# Fitting a minibinder to ribosomal protein bL9

A helix, the loop that follows it and a neighbouring stretch of beta sheet form the surface this binder covers. The target is large ribosomal subunit protein bL9 from Acidobacteriota, and the 92-residue minibinder meets it with helices 3 and 4. All structures and outcomes here are computed, not measured.

Target: MKVILNEHVPNLGDRGQVLEVKPGYARNYLIPKGLAYEATPANLARFQAEQKRWELRQEKEKTTASELAARLAGVELTFKRRAGEEDTLYGSVTASDIAEALEAKGFAVDRRKVVLPQHIKRLGTYTVELHLHRDVTVPLVVHVEPLESQS

Starting design, the first running best: SLEELLREVLNKNFEDMSAEEFYREMREVLEKLLKYASESEKVYVEYLERQLKQFLKEFEGQEISEKPRFAIRIIVMLVIGMAEKIIARRNQ

Co-folded model of the target and the binder:
């Protein structure tokens, strides 16, 4: 069955691609979820007619991401954490922790845009990427320092 | 001076350069920026140097098109932002 992708689908393709897929996959998943529609002549014409609107939205998203990236240039985060042997944290620093710290500094960054394949589990200085948009990536310097006890 | 460097970057049209021209010009800018950078700022500048090398590798020998132009715009924007933050830090 041929379908037109209405948006990016991981491991399948990008918006606007016409792909051959198994009919069950199209009917039970892609089409009901609004991820694709059947590649009929009517649906192809519909897609072409809406292409300009979609292009303008993509351009706006890129511009918004670029402006945020410029504001994030040189921003650093510091986390104070307890650590044990070999500078190993008793917990970790997560993508959620980073997103929350960015929000506290006035940057609205969704945790899903923070590229952190493994939680930070040791003291140190790290470069963490923010994927603000497919074509917009900015580095973020993250310091994890020992929590000084007061007692 | 760092302020002179920023003015030069702001006034230059990088987006019409070939990948090779942009690499040469921006490499010099980043080298100068490193002279003023603090230790944590050097981490950021070194990331930008790697991005610049990746850009050259991806686009060298290619005609100017929208994809390399956008990549140039992002790199320049980050460099300008970094330069402004270094200036602000040094002037307190």
């Amino acid at each position: 069955m041929k379908v037109i992708l209405n948006e990016h689908v991981p491991n399948l393709g990008d918006r606007g691609q016409v792909l051959e897929v198994k009919p069950g996959y199209a009917r039970n998943y892609l089409i009901p979820k609004g991820l694709a529609y059947e590649a009929t002549p009517a649906n192809l014409a519909r897609f072409q007619a809406e292409q300009k609107r979609w292009e303008l939205r993509q351009e706006k998203e890129k511009t918004t991401a670029s402006e945020l990236a410029a504001r994030l240039a040189g921003v650093e985060l510091t986390f104070k954490r307890r650590a044990g042997e070999e500078d190993t944290l008793y917990g970790s620093v997560t993508a959620s922790d980073i997103a929350e710290a960015l929000e506290a500094k006035g940057f609205a960054v969704d945790r899903r845009k923070v590229v952190l394949p493994q939680h930070i589990k040791r003291l140190g200085t790290y470069t963490v990427e923010l994927h603000l948009h497919r074509d917009v990536t900015v580095p973020l310097v993250v310091h994890v320092e020992p929590l000084e006890s007061q007692s | 001076s760092l302020e002179e460097l920023l003015r030069e970057v702001l006034n230059k049209n990088f987006e019409d350069m070939s990948a090779e021209e942009f690499y040469r010009e921006m490499r010099e800018v980043l080298e100068k920026l490193l002279k003023y950078a603090s230790e944590s700022e050097k981490v950021y500048v070194e990331y930008l140097e790697r991005q610049l090398k990746q850009f050259l590798k991806e686009f060298e020998g290619q005609e100017i098109s929208e994809k390399p132009r956008f990549a140039i715009r992002i790199i320049v924007m980050l460099v300008i932002g970094m330069a402004e933050k270094i200036i602000a830090r040094r002037n307190q």

## Phe70Trp and Met82Asn

Problem: On binder helix 4, Phe70 touches target Lys62, Asp135 and Val136, while Met82 touches target Gly74. Does the Phe70Trp/Met82Asn mutant enhance binding?

Solution: No, predicted binding falls sharply. No reliable pose emerges, so contacts cannot explain the loss.

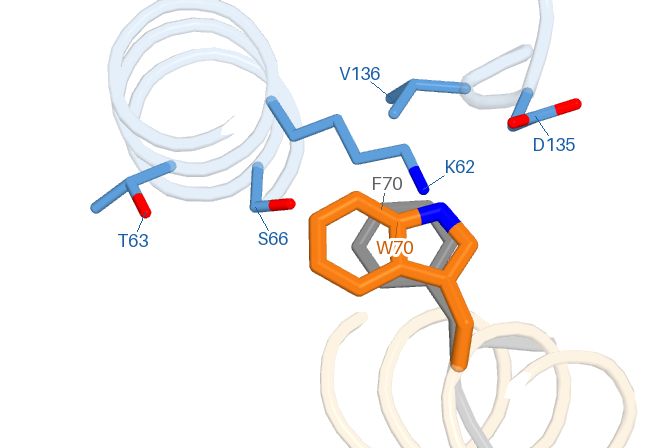
Phe70Trp overlaid on the earlier pose near target Lys62 and Val136, with the old side chain gray, the new orange and the target blue. Each close-up shows one of several predicted models, with close polar atoms joined by dashes; some don't hold up in repeat predictions, and the text doesn't count them.

## Tyr44Leu and Tyr47Lys

Problem: On binder helix 3, Tyr44 covers target Ala73, Gly74 and Pro139. Tyr47 touches target Thr127 and Pro139 and hydrogen-bonds to Glu129. Tyr44Leu with Tyr47Lys: good idea or bad?

Solution: Bad idea; modelled binding drops steeply, and the placement becomes uncertain. Losing both rings may leave target Pro139 poorly covered.

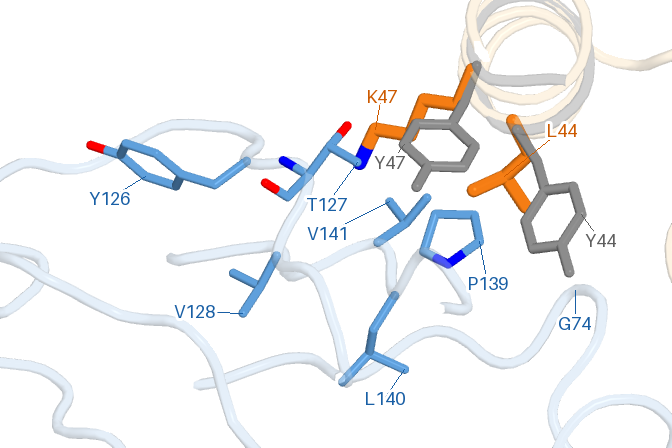
Tyr44Leu and Tyr47Lys overlaid on the earlier pose near target Gly74 and Pro139.

## Phe70Lys and Lys85Gly

Problem: Binder Phe70 rests against target Lys62, Asp135 and Val136, and Lys85 against target Ala73 and Gly74. With Phe70Lys and Lys85Gly, would binding get stronger?

Solution: No, it is predicted to weaken, with no dependable pose. Lysine might repel target Lys62, and glycine might loosen the binder's helix.

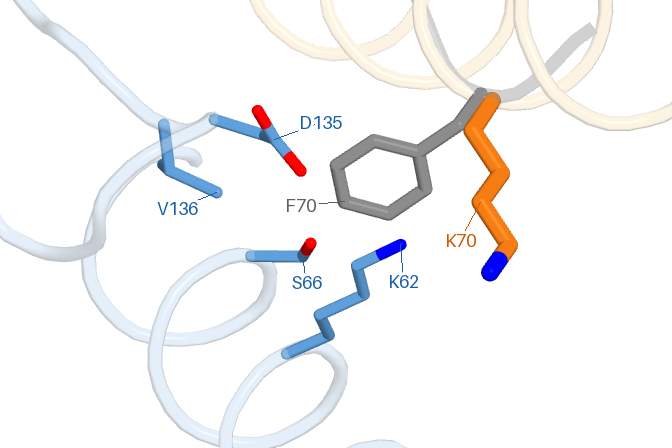
Phe70Lys overlaid on the earlier pose near target Lys62 and Asp135.

## Leu78Arg and Lys85Leu

Problem: On binder helix 4, Leu78 meets target Ala69 and Val138, and Lys85 meets target Ala73 and Gly74. How do Leu78Arg and Lys85Leu affect recognition?

Solution: Predicted recognition suffers badly. No trustworthy pose results, but arginine's charge plausibly suits those nonpolar neighbours poorly.

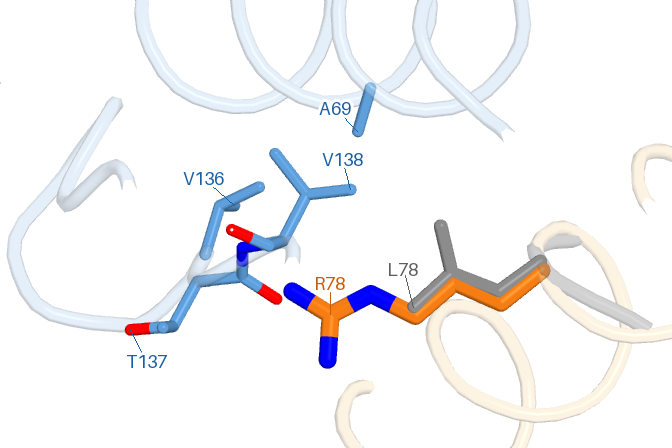
Leu78Arg overlaid on the earlier pose near target Ala69 and Val138.

## Tyr44Glu and Leu78Ile

Problem: Binder Tyr44 lies over target Ala73, Gly74 and Pro139, and Leu78 over target Ala69 and Val138. Does Tyr44Glu with Leu78Ile enhance binding?

Solution: No, it greatly reduces computed binding and leaves the pose unresolved. Putting a carboxylate on a nonpolar patch is a likely cost.

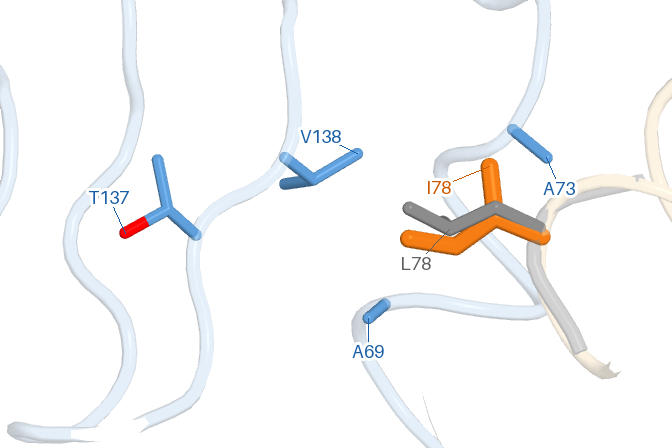
Leu78Ile overlaid on the earlier pose near target Ala69 and Val138.

## Glu41Lys and Met77Phe

Problem: Binder Glu41, on helix 3, grazes target Glu76, while Met77, on helix 4, contacts target Ser66 and Ala70. Glu41Lys with Met77Phe: good idea or bad?

Solution: Bad idea; predicted affinity plunges. Without a convincing pose, the cause stays open.

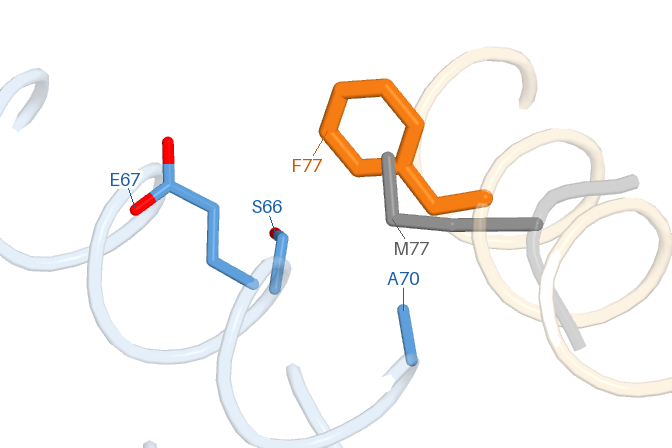
Met77Phe beside target Ser66, Glu67 and Ala70.

## Glu41His and Tyr47Trp

Problem: Binder Glu41 skims target Glu76, and Tyr47 engages target Thr127, Glu129 and Pro139. If the binder carried Glu41His and Tyr47Trp, would binding strengthen?

Solution: Yes, in the prediction, and this becomes the running best. The pose shifts, with His41 touching target Gly74. Trp47 hydrogen-bonds to target Thr137's backbone and covers Val138 and Pro139. Its indole may suit this strand by combining a broad face with a hydrogen-bond donor, though either change could contribute.

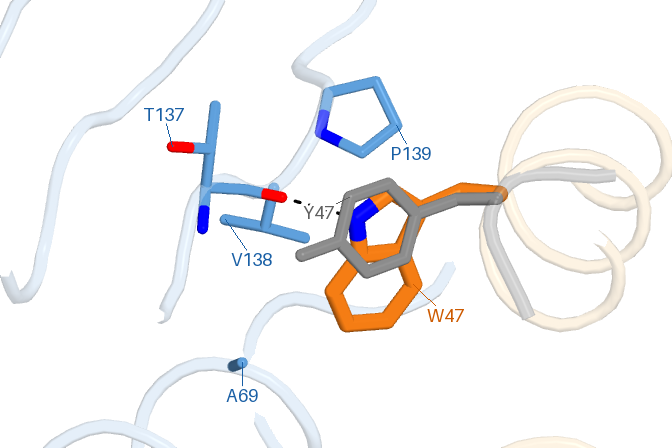
Tyr47Trp near target Thr137, Val138 and Pro139, with the old binder overlaid on the new pose.

## Ala37Gly and Lys85Arg

Problem: Binder loop residue Ala37 has no lasting target contact. Lys85 now touches target Ala73 and bonds to Arg71's backbone. What do Ala37Gly and Lys85Arg do to recognition?

Solution: Modelled recognition improves, and both changes join the running best. As the binder repositions, Arg85 bonds to the backbones of target Arg71 and Ala73 and touches Gly74 and Val75. Arginine's forked tip probably suits the carbonyls exposed where the target helix ends, although glycine's share is unknown.

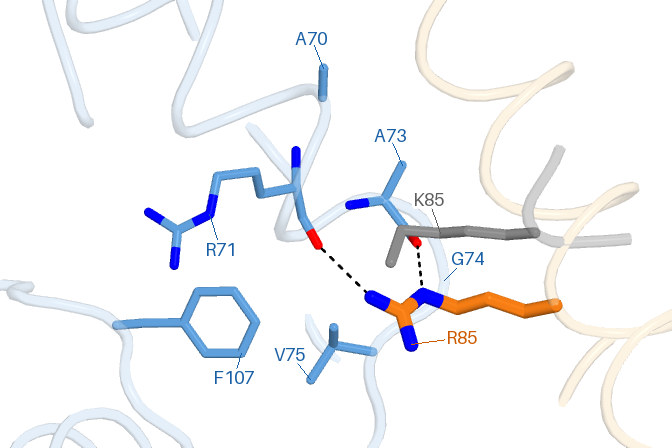
Lys85Arg beside target Arg71, Ala73, Gly74 and Val75.

## Trp47Lys and Leu78Phe

Problem: Binder Trp47 now contacts target Thr127, Glu129, Thr137 and Pro139, and Leu78 contacts target Ala73, Val138 and Pro139. Does Trp47Lys with Leu78Phe enhance binding?

Solution: No, it reduces predicted binding. Lys47 bonds to target Thr137's backbone and touches Pro139, while Phe78 keeps only target Ala73. Thinner coverage of the sheet may be responsible.

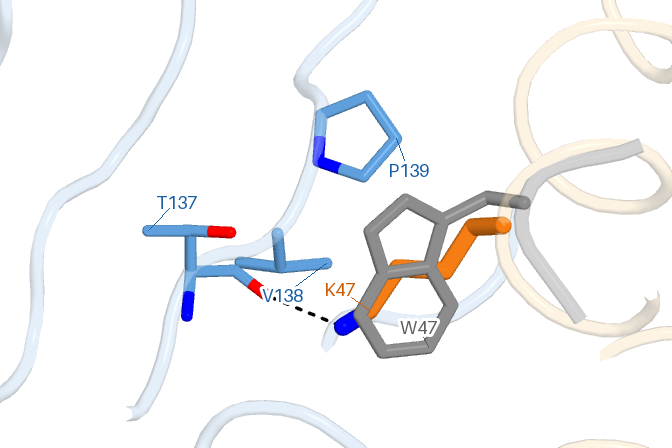
Trp47Lys near target Thr137 and Pro139, with the old binder overlaid on the new pose.

## Tyr44Leu and Leu78Tyr

Problem: Binder Tyr44 bonds to target Gly74's backbone and covers Pro139 and Val141. Leu78 meets target Ala73, Val138 and Pro139. Tyr44Leu with Leu78Tyr: good idea or bad?

Solution: Neither, really. Computed binding holds steady, and the running best stays. Leu44 loses target Gly74, but Tyr78 keeps leucine's partners and bonds to target Pro139's backbone, perhaps compensating.

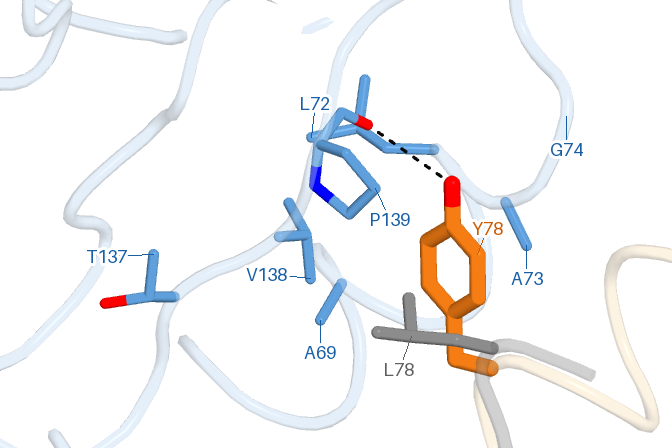
Leu78Tyr beside target Ala73, Val138 and Pro139.

## His41Gln and Leu78Ala

Problem: Binder His41 now only brushes target Glu76, while Leu78 sits against target Ala73, Val138 and Pro139. Would His41Gln and Leu78Ala make binding stronger?

Solution: Yes, it is predicted to get much stronger, giving a new running best. Gln41 hydrogen-bonds to target Glu76 and Gly74's backbone, and Ala78 touches target Ala70 in a shifted pose. The smaller side chain may let the helices resettle while glutamine secures the loop, but their effects cannot be separated.

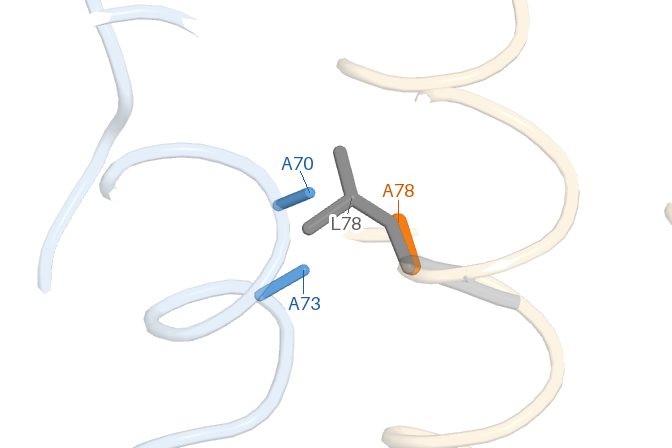
Leu78Ala near target Ala70 and Ala73, with the old binder overlaid on the new pose.

## Met26Ile and Leu48Ala

Problem: Binder Met26 (helix 2) and Leu48 (helix 3) make no consistent target contact. How do Met26Ile and Leu48Ala affect recognition?

Solution: Predicted recognition looks essentially the same, so neither is kept. The replacements also stay off the target, which probably explains it.

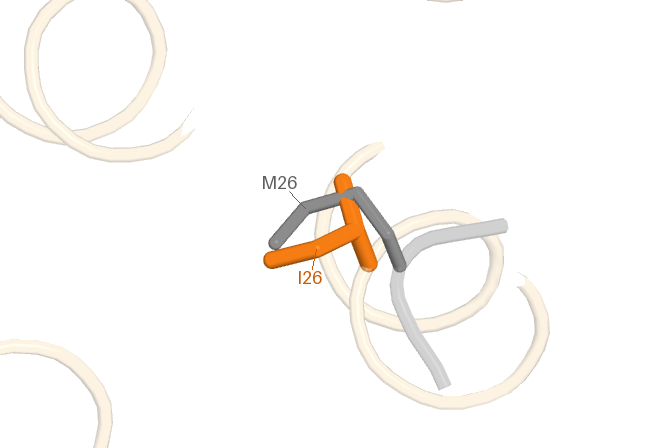
Met26Ile, with no target residue near enough to draw.

## Ser40Gly and Trp47Gln

Problem: On binder helix 3, Ser40 bonds to target Glu76 and touches Val141. Trp47 spans target Ala69, Ala73, Val138 and Pro139 and bonds to Thr137's backbone. Does Ser40Gly with Trp47Gln enhance binding?

Solution: No, modelled binding falls heavily. Gly40 loses its hydrogen bond. Gln47 keeps the backbone bond but otherwise covers only target Pro139, suggesting that a donor cannot replace the ring's surface.

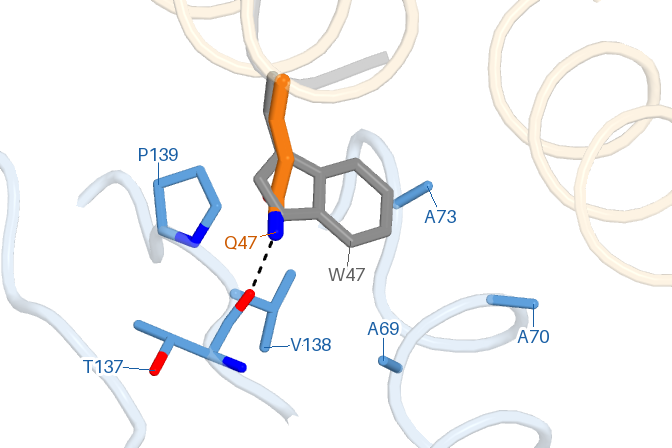
Trp47Gln beside target Ala69, Thr137 and Pro139.

## Tyr44Trp and Arg85Asp

Problem: Binder Tyr44 now bonds to the backbones of target Val75, Pro139 and Val141, and Arg85 to those of target Arg71 and Ala73. Tyr44Trp with Arg85Asp: good idea or bad?

Solution: Bad idea; expected binding drops sharply. Trp44 still packs, and Asp85 hardly reaches target Gly74, but those hydrogen bonds vanish, along with binder Gln41's. Tryptophan lacks the hydroxyl and aspartate cannot donate to carbonyls, so both may hurt.

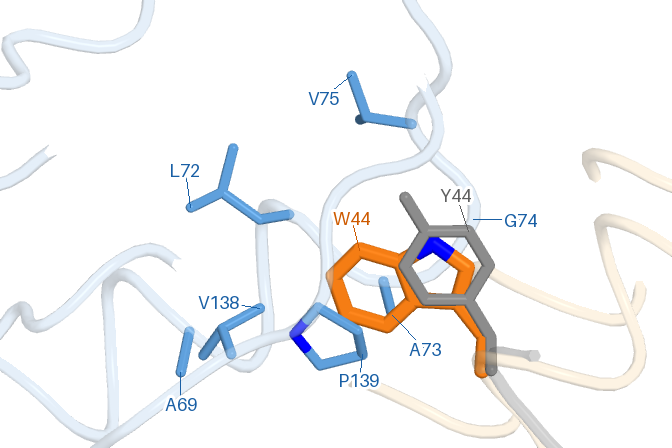
Tyr44Trp beside target Leu72, Gly74 and Pro139.

## Gly81Asn and Glu84Arg

Problem: Gly81 and Glu84, on binder helix 4, have no regular target partners. With Gly81Asn and Glu84Arg, would binding get stronger?

Solution: No, predicted binding stays about the same, and the running best stands. Asn81 bonds to target Ala70's backbone, but binder Gln41 loses its hydrogen bonds, possibly cancelling the gain.

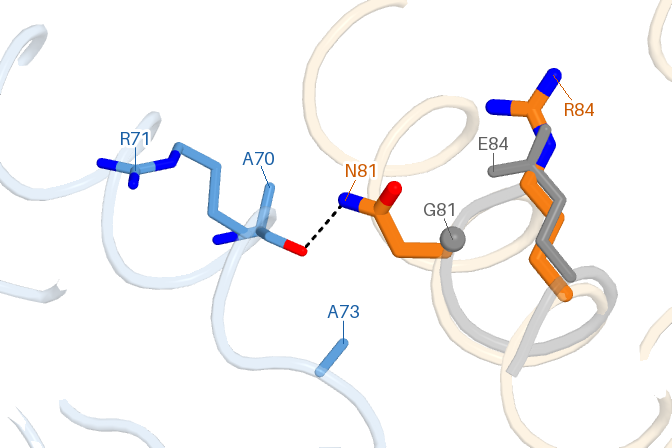
Gly81Asn and Glu84Arg with target Ala70, Arg71 and Ala73.

## Tyr44Met and Ala78Glu

Problem: Binder Tyr44 bridges the target's loop and strand at Val75, Pro139 and Val141, while Ala78 touches target Ala70. What do Tyr44Met and Ala78Glu mean for recognition?

Solution: Computed recognition suffers severely, with no credible pose. A lost hydroxyl and a charge against target Ala70 are both plausible causes.

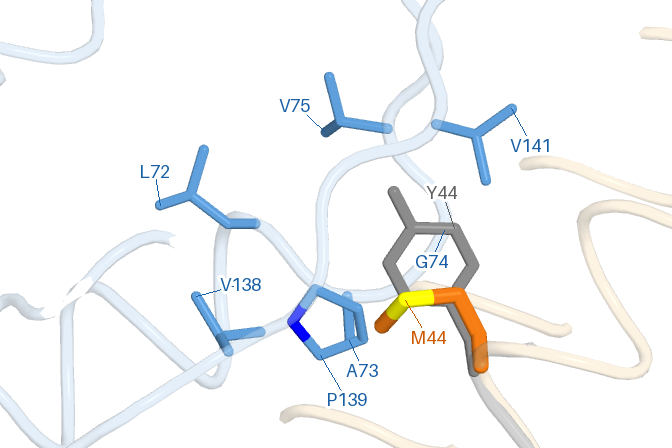
Tyr44Met overlaid on the earlier pose near target Val75, Pro139 and Val141.

## What this target wants

The overall best is the His41Gln/Leu78Ala mutant, with a confidently modelled interface and far better predicted binding than the start. Altogether it carries Ala37Gly, Glu41Gln, Tyr47Trp, Leu78Ala and Lys85Arg.

Final design: SLEELLREVLNKNFEDMSAEEFYREMREVLEKLLKYGSESQKVYVEWLERQLKQFLKEFEGQEISEKPRFAIRIIVMAVIGMAERIIARRNQ

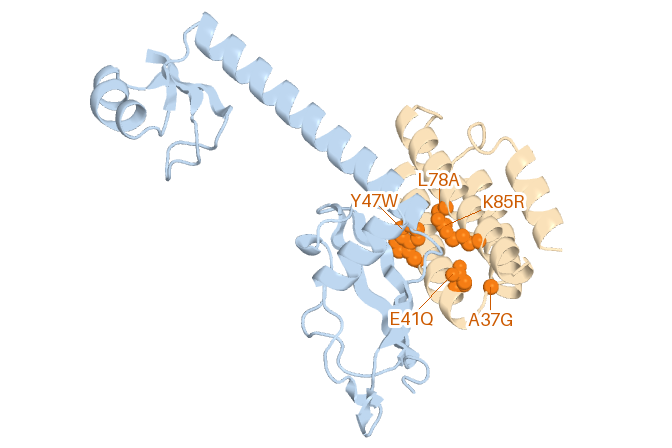
The final complex, with the target pale blue, the binder pale orange and side chains that differ from the start as orange spheres.

The predictions favor aromatic side chains that also hydrogen-bond to backbone: binder Tyr44 and Trp47 both cover target Ala73 and Pro139. Around them, they favor polar Ser40 and Gln41 facing target Glu76, and Arg85 at the end of the target helix. Binder Phe70, Ile74, Met77, Ala78 and Met82 supply nonpolar packing along that helix and its loop. Small size at binder position 78 is not a strict rule, since tyrosine is tolerated there alongside Leu44.

They disfavor mutants with charges at binder positions 44 or 78, no ring at 47, or aspartate at 85. Because every mutant pairs two changes, each of these single-position preferences remains an inference.